The target is a DUF4258 domain-containing protein from Actinomycetes.

Target sequence: MPRKITIHGEERLRQRGITREDVESALNRPHRVKPGQLGSKWVYGYDTEGRILKVCISTNDENTVITAARPDSN

Starting nanobody, numbered sequentially along the chain: QVQLVESGGGLVQAGGSLRLSCTASGRTFSTYEMAWFRQAPGKERDRVSAIASNSGITWYHDSVKGRFTISRDNAKNTVYLQMNSLKPEDTAVYYCAAIELDPYNDDKLSYYWGQGTQVTVSS

A model of the two together, with the target as the first chain:
Amino acid sequence: MPRKITIHGEERLRQRGITREDVESALNRPHRVKPGQLGSKWVYGYDTEGRILKVCISTNDENTVITAARPDSN
Amino acid sequence: QVQLVESGGGLVQAGGSLRLSCTASGRTFSTYEMAWFRQAPGKERDRVSAIASNSGITWYHDSVKGRFTISRDNAKNTVYLQMNSLKPEDTAVYYCAAIELDPYNDDKLSYYWGQGTQVTVSS
Repeated sequence: MPRKITIHGEERLRQRGITREDVESALNRPHRVKPGQLGSKWVYGYDTEGRILKVCISTNDENTVITAARPDSN
Repeated sequence: QVQLVESGGGLVQAGGSLRLSCTASGRTFSTYEMAWFRQAPGKERDRVSAIASNSGITWYHDSVKGRFTISRDNAKNTVYLQMNSLKPEDTAVYYCAAIELDPYNDDKLSYYWGQGTQVTVSS
């Protein structure tokens, strides 16, 4: 099921080199969910390359992706 | 700090099997995401498999899917990689990794690496 991505989210994914397939991979097999800012939550999973990805989705419409990022590694 | 020690590598004929182990010392093992990587000479270190800390959900690179199985035993502070139907292209140094997501800073990961164990698959 394809999810909607906000205009801001589309730009951030593009800037970060995160594909829609990476987002779907993480959301389909979530490892961890945390509360986000107002009306959102963070879902953690693996992207298509097995890297940890965190995806922010709307709690009002869980088909809406607000943004995604890979946590920095040190 | 966590310290990781791999074992179980060696020389095996194609079609054979090996089981790698990685034992962690130090802080709480159960909170780490665990992964196996491999690096062949002249190549980048590639992700092979991963297992989540909480859910136990696994990930496998397409090249090993169906042949390799990752598992963990939190009571023994150990992650395993069962490698079946081995091929010469699986020859590499295999590295265990522990991955810590900072509970107070969602933008930070820390990777801790083992020393590596050699796996050599002869034809």

All structures and binding effects described here are computed, and none has been measured.

In which direction does L109Q shift affinity for the target? Upward; affinity is predicted to rise. In the binder's CDR3, leucine rests against target I52 and P71. Glutamine gives up I52 but adds hydrogen bonds to target S73 and the P71 backbone, while keeping the backbone pairing with D72 and N74. An amide seems to suit this loop's polar groups better than a hydrocarbon does. This mutant becomes the running best.

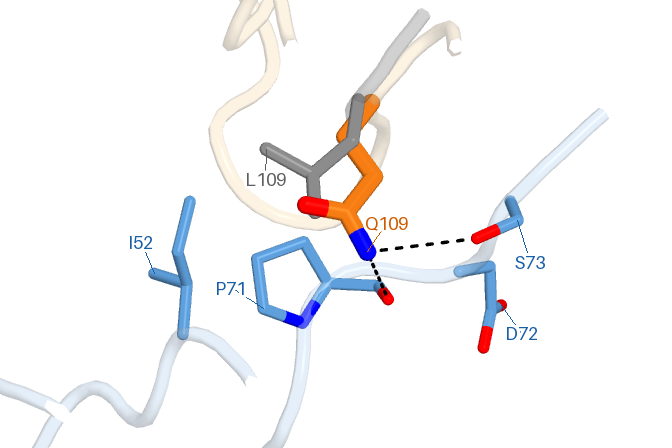
L109Q beside target I52, P71, D72 and S73, with the old side chain gray, the new one orange and target residues blue. These views use one predicted model apiece and draw its polar contacts as dashes; the text counts only contacts that most of the models share.

If I57V is made, would you call the result a stronger or weaker binder? Neither; predicted binding is comparable to before. In CDR2, valine keeps isoleucine's contacts with target R29 and H31 and also meets Y46. One carbon fewer appears to matter little, and the running best keeps I57.

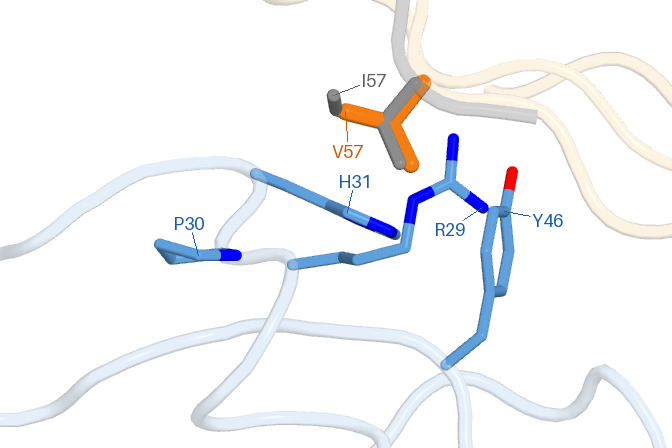
I57V with target R29, P30, H31 and Y46.

Does E33L leave the target bound more firmly than the running best does? No, far less firmly, by prediction. The CDR1 glutamate hydrogen-bonds to target Y46 and lies against I52. Leucine's side chain cannot form that bond, which may contribute, but the mutant cannot be placed reliably on the target, so its contacts are unknown. The edit is dropped.

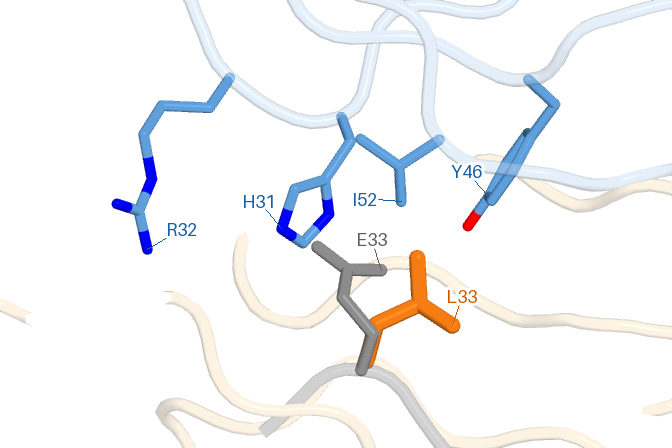
E33L with target H31, R32, Y46 and I52.

Would you say E33T raises binding? It doesn't; it lowers predicted binding. The shorter threonine only grazes target Y46, and the binder's R47, I51 and W59 also lose hydrogen bonds to the target. Taken with the leucine result, this suggests that the position needs both reach and polarity, so E33 stays.

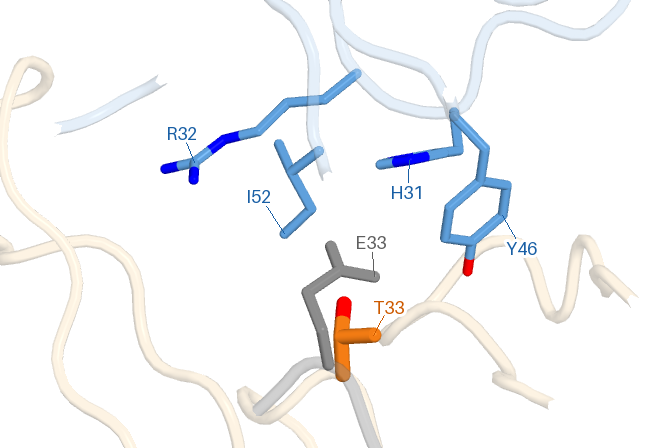
E33T with target H31, R32, Y46 and I52.

Does T58G improve binding to the target? No, it is predicted to be roughly neutral. This CDR2 position makes a backbone hydrogen bond with target R29, which persists with glycine. The threonine side chain apparently adds little, but removing it brings no benefit, and the running best is unchanged.

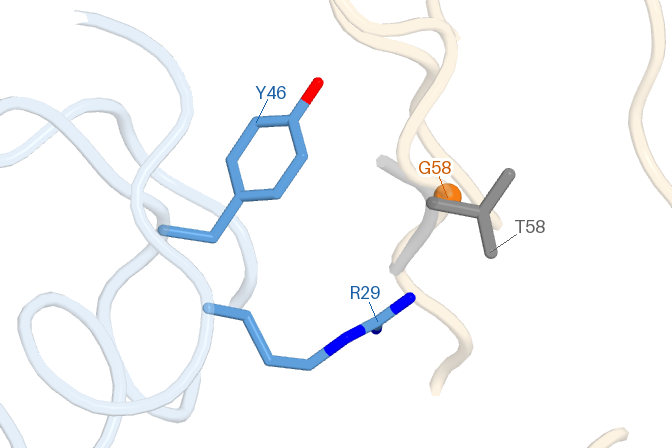
T58G with target R29 and Y46.

Which way does I51V move affinity? In neither direction; computed affinity is about the same. Isoleucine and valine both support the backbone hydrogen bond between this CDR2 position and target Y46, which probably explains why the swap goes unnoticed. The binder keeps I51.

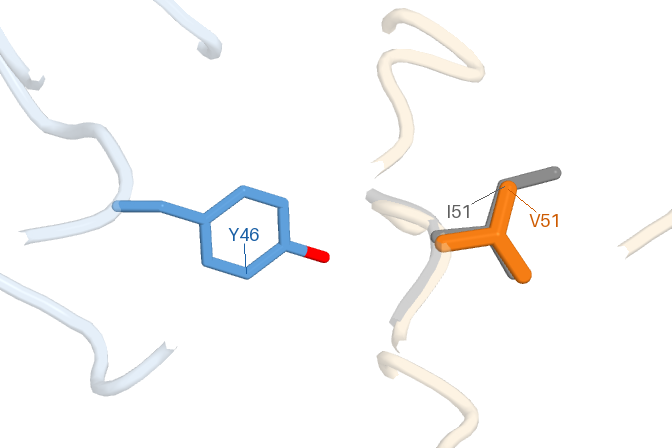
I51V with target Y46.

Would S110F give a stronger or weaker binder? Neither, according to the prediction. The CDR3 serine hydrogen-bonds to target N74, whereas phenylalanine leans against that residue, and the binder's Y111 gains contact with target S73. The added surface contact may simply offset the lost bond. The edit is not carried forward.

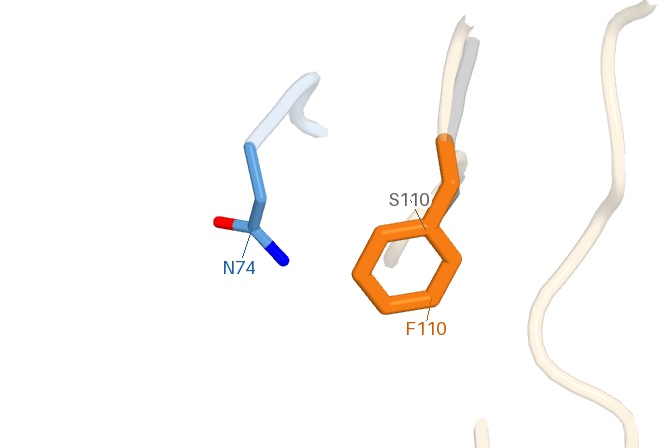
S110F with target N74.

Is the target held more firmly with D107N? Yes, it is predicted to be. The CDR3 aspartate forms a salt bridge with target K54. Asparagine replaces this with a hydrogen bond and preserves the backbone pairing with target D72, while the binder's Y111 comes against target S73. A neutral amide may cost less to remove from water than a carboxylate, so a salt bridge need not be the better choice. N107 joins Q109 in the running best.

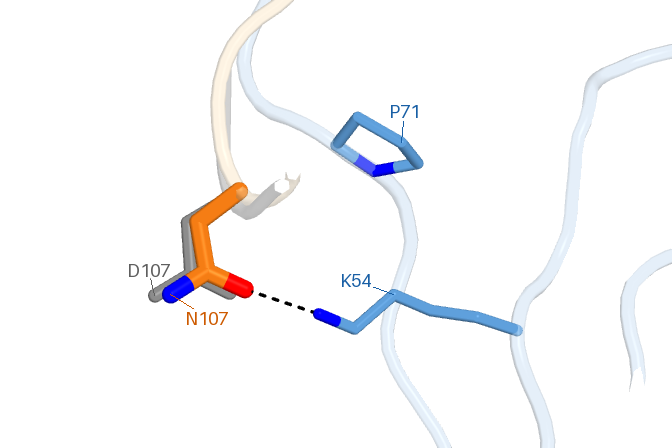
D107N with target K54 and P71.

Can you say whether S55R+L101V raises binding? It doesn't; modelled binding falls. In CDR2, serine sits against target H31, while arginine only brushes P30. In CDR3, the shorter valine exchanges leucine's contacts with target Y44 and P71 for one with I52. New hydrogen bonds from the binder's N54 and D106 apparently fail to compensate. Either edit could be responsible, and neither is kept.

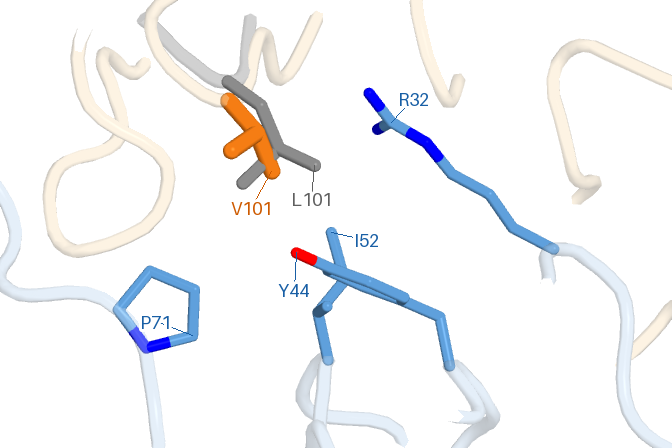
L101V with target R32, Y44, I52 and P71.

Does D106T+N107Y improve binding? No, the predicted effect is roughly neutral. At CDR3 position 106, threonine gives up salt bridges with target K34 and K54 but hydrogen-bonds to Y44 and K54. Next door, tyrosine trades a hydrogen bond to target K54 for close contact with K54 and A69, retaining the backbone pairing with D72. Gains and losses may cancel, and the running best stands.

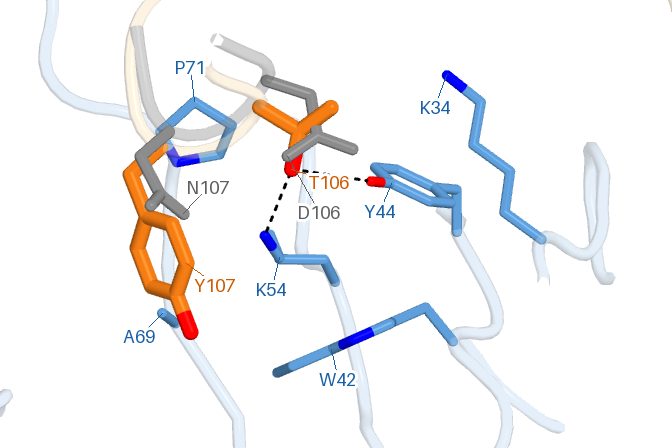
D106T+N107Y with target K34, W42, Y44, K54, A69 and P71.

With N107 now in the binder, in which direction does I57V shift affinity? Neither; affinity is again expected to stay level. Both side chains touch target R29 and H31, so the two branched hydrocarbons look interchangeable here. The edit is not adopted.

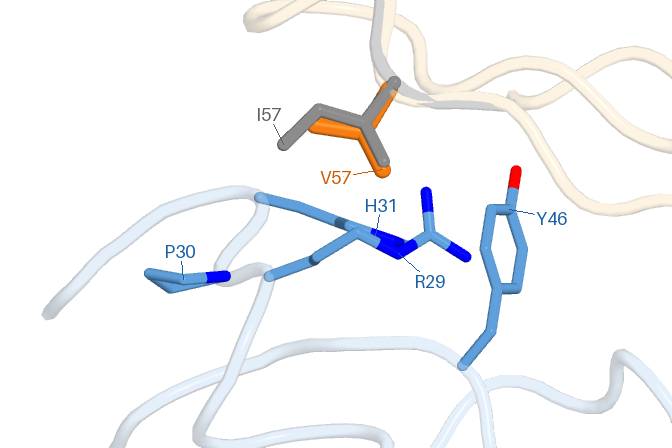
I57V beside target R29, P30, H31 and Y46.

If I57L+D106W is made, is the binder stronger or weaker? Much weaker, by prediction. Leucine retains target R29 and H31 and adds Y46. Tryptophan lies against target R32, K34 and Y44 and has a backbone hydrogen bond with K54, but both of aspartate's salt bridges go. Although binder E33 gains a salt bridge with target R32, binder I51 and W59 lose their hydrogen bonds to target Y46 and T48. The large ring may shift how the binder sits, but the two edits cannot be separated. Both are discarded.

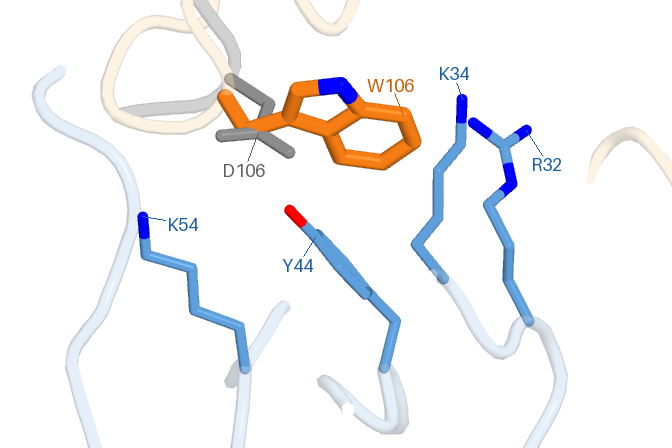
D106W with target R32, K34, Y44 and K54.

Does Q109L leave the target bound more firmly than the running best does? No, the computed binding is far weaker. Leucine recovers contact with target I52 but loses the hydrogen bonds to P71, S73 and N74, and binder R47 loses its bond to the backbone of target E49. This reversal supports the idea that the target loop prefers a polar partner, and Q109 stays.

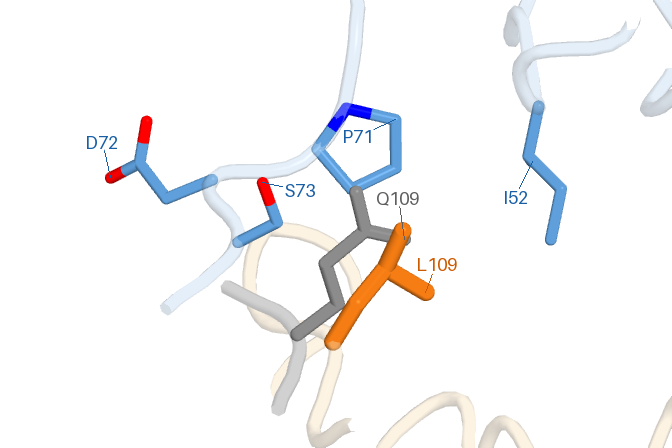
Q109L with target I52, P71, D72 and S73.

Would you say I57V+D106G raises binding? It does, in the prediction. Valine touches target Y46 as well as R29 and H31. Glycine surrenders aspartate's salt bridges and only skims the target, but nearby CDR3 residues gain backbone hydrogen bonds: binder P103 with target K34, and binder N105 with target Y44 and K54. Since I57V alone is neutral, the gain probably depends on glycine, whose flexibility may let the loop settle differently, though D106G is not tested without V57. Both edits enter the running best.

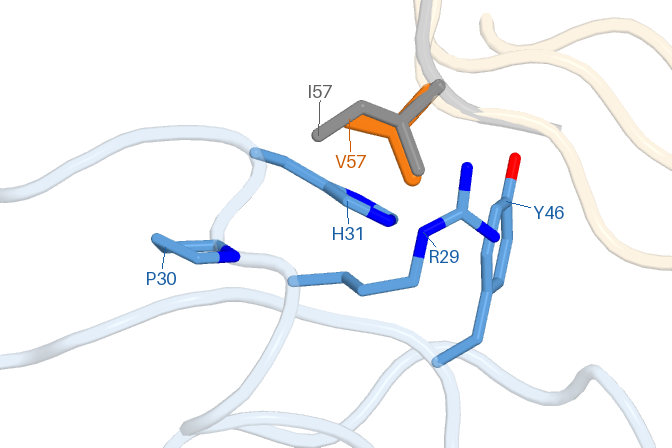
I57V among target R29, P30, H31 and Y46.

Does A50Q+V57A improve binding to the target? No, it makes predicted binding much worse. In CDR2, glutamine lies against target Y46 as the small A50 does, while alanine at 57 keeps only target H31, losing R29 and Y46. Binder E33 regains a hydrogen bond to target Y46, but binder I51 and W59 lose theirs to the target. Crowding at 50, lost contact at 57 or both could explain the drop, and the pair is rejected.

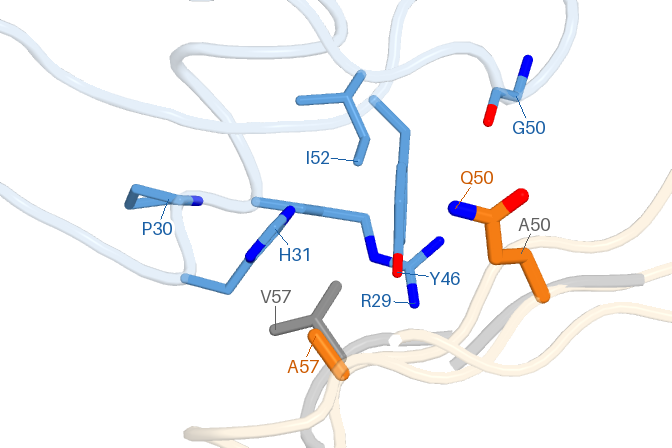
A50Q+V57A with target R29, P30, H31, Y46, G50 and I52.

Which way does N105D shift affinity? Downward; affinity is expected to drop. With asparagine, this CDR3 position has backbone hydrogen bonds with target Y44 and K54. Aspartate makes no lasting contact, and the bond between binder P103 and target K34 also disappears. Despite the target's nearby lysines, a negative charge here seems to disturb the loop's arrangement. N105 is retained.

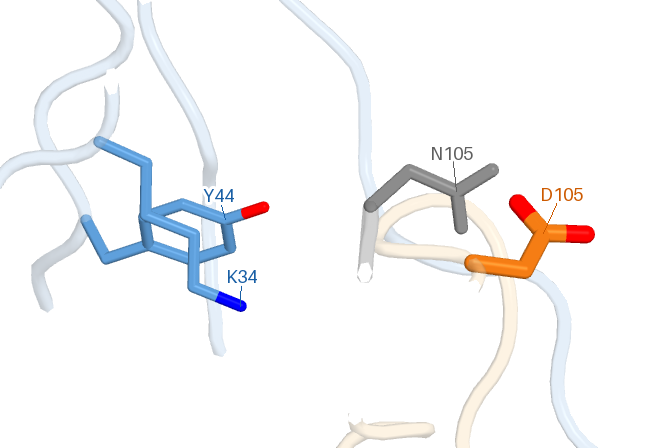
N105D with target K34 and Y44.

Would you call the I99T mutant a stronger or weaker binder? Far weaker, as computed. This CDR3 isoleucine has only a glancing contact with target I52, and the mutant yields no trustworthy bound structure, so the contacts do not explain the loss. Perhaps the hydrophobic side chain supports the shape of the binder's own loop. The running best keeps I99.

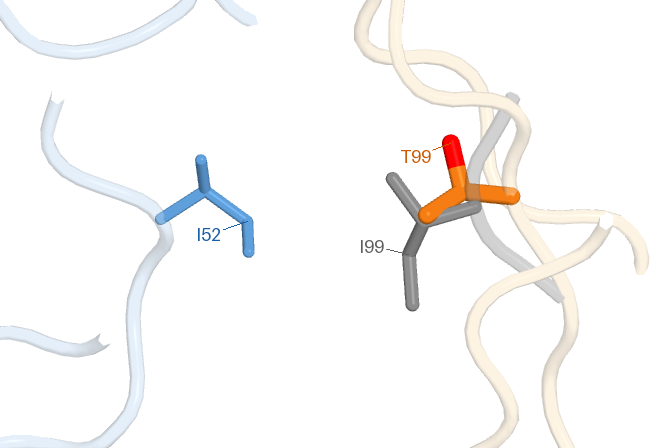
I99T with target I52.

Is the target bound more firmly after T58Y? No, it is predicted to be bound less firmly. The CDR2 backbone hydrogen bond with target R29 survives, and binder E33 even gains a bond to target Y46, so the contacts offer no clear cause. Because glycine is tolerated here in an earlier running best, bulk is a possible culprit. T58 stays.

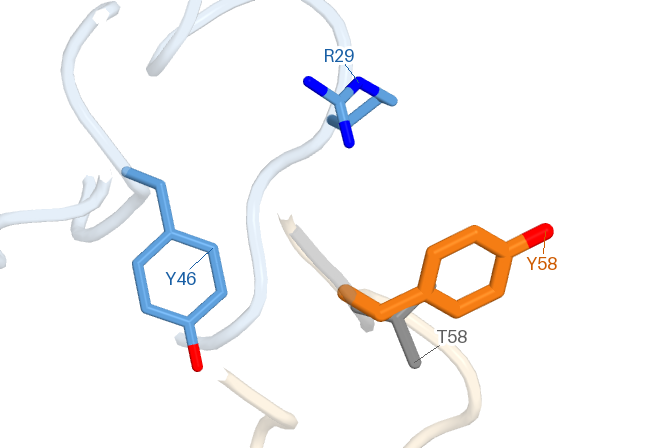
T58Y with target R29 and Y46.

Can you say whether L101W raises binding? It doesn't; predicted binding falls sharply. The CDR3 leucine nestles among target Y44, I52 and P71. Tryptophan touches all three and R32 too, but binder N105 loses its backbone hydrogen bonds with target Y44 and K54. The larger ring probably displaces the neighbouring stretch of loop, and the edit is set aside.

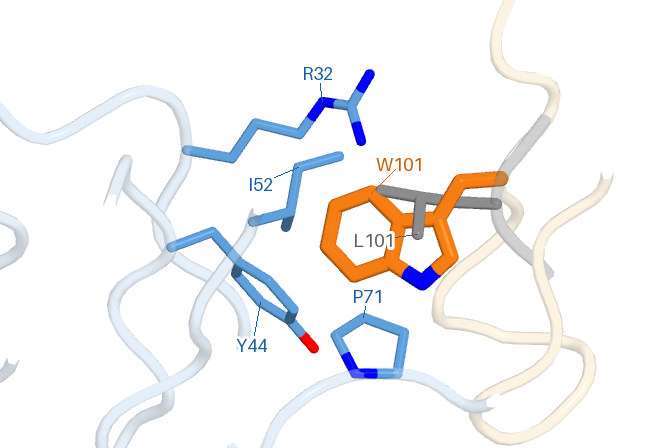
L101W with target R32, Y44, I52 and P71.

The best design overall carries I57V+D106G+D107N+L109Q. It is predicted to bind far better than the starting nanobody, with moderate confidence in the modelled interface.

Final sequence: QVQLVESGGGLVQAGGSLRLSCTASGRTFSTYEMAWFRQAPGKERDRVSAIASNSGVTWYHDSVKGRFTISRDNAKNTVYLQMNSLKPEDTAVYYCAAIELDPYNGNKQSYYWGQGTQVTVSS

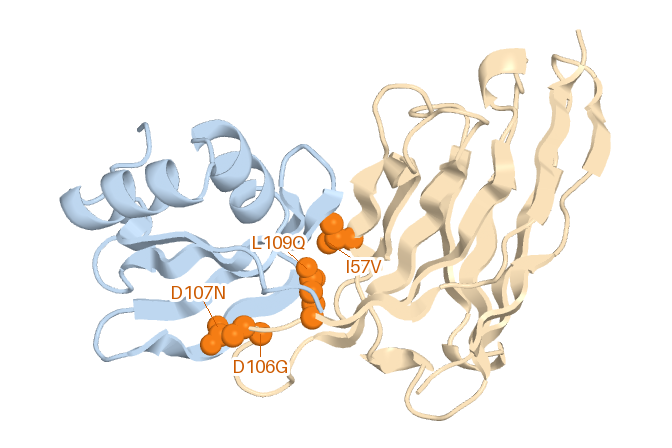
The whole final complex, with the target pale blue, the binder pale orange and the side chains that differ from the start as orange spheres.

The predictions favor a binder that engages two neighbouring parts of this target. On one, CDR3 meets target K34, Y44, I52 and K54 and the loop from P71 to N74. Binder position 109 does best with glutamine, which adds side-chain hydrogen bonds to the backbone pairing, and 107 prefers neutral asparagine to aspartate. Glycine at 106, introduced alongside V57, appears to let binder P103 and N105 form backbone hydrogen bonds. Medium-sized hydrophobic residues are favored at 99 and 101, as isoleucine and leucine.

On the other part, CDR2 and framework R47 cover target R29, H31, Y46 and the stretch from T48 to R51. Much of this grip comes from backbone hydrogen bonds at binder positions 51, 52 and 58, together with the ring of W59. The predictions favor keeping a small residue at 58, isoleucine or valine at 51 and 57, and glutamate at CDR1 position 33, even though its hydrogen bond to target Y46 is absent from the final model.

In the binder, they argue against leucine at 109, leucine or threonine at 33, threonine at 99, aspartate at 105 and large aromatic rings at 58 or 101. The pairs S55R+L101V, I57L+D106W and A50Q+V57A are also disfavored, without either member being singled out. Overall, predicted binding tends to benefit more from preserving the network of backbone hydrogen bonds than from extra bulk or charge.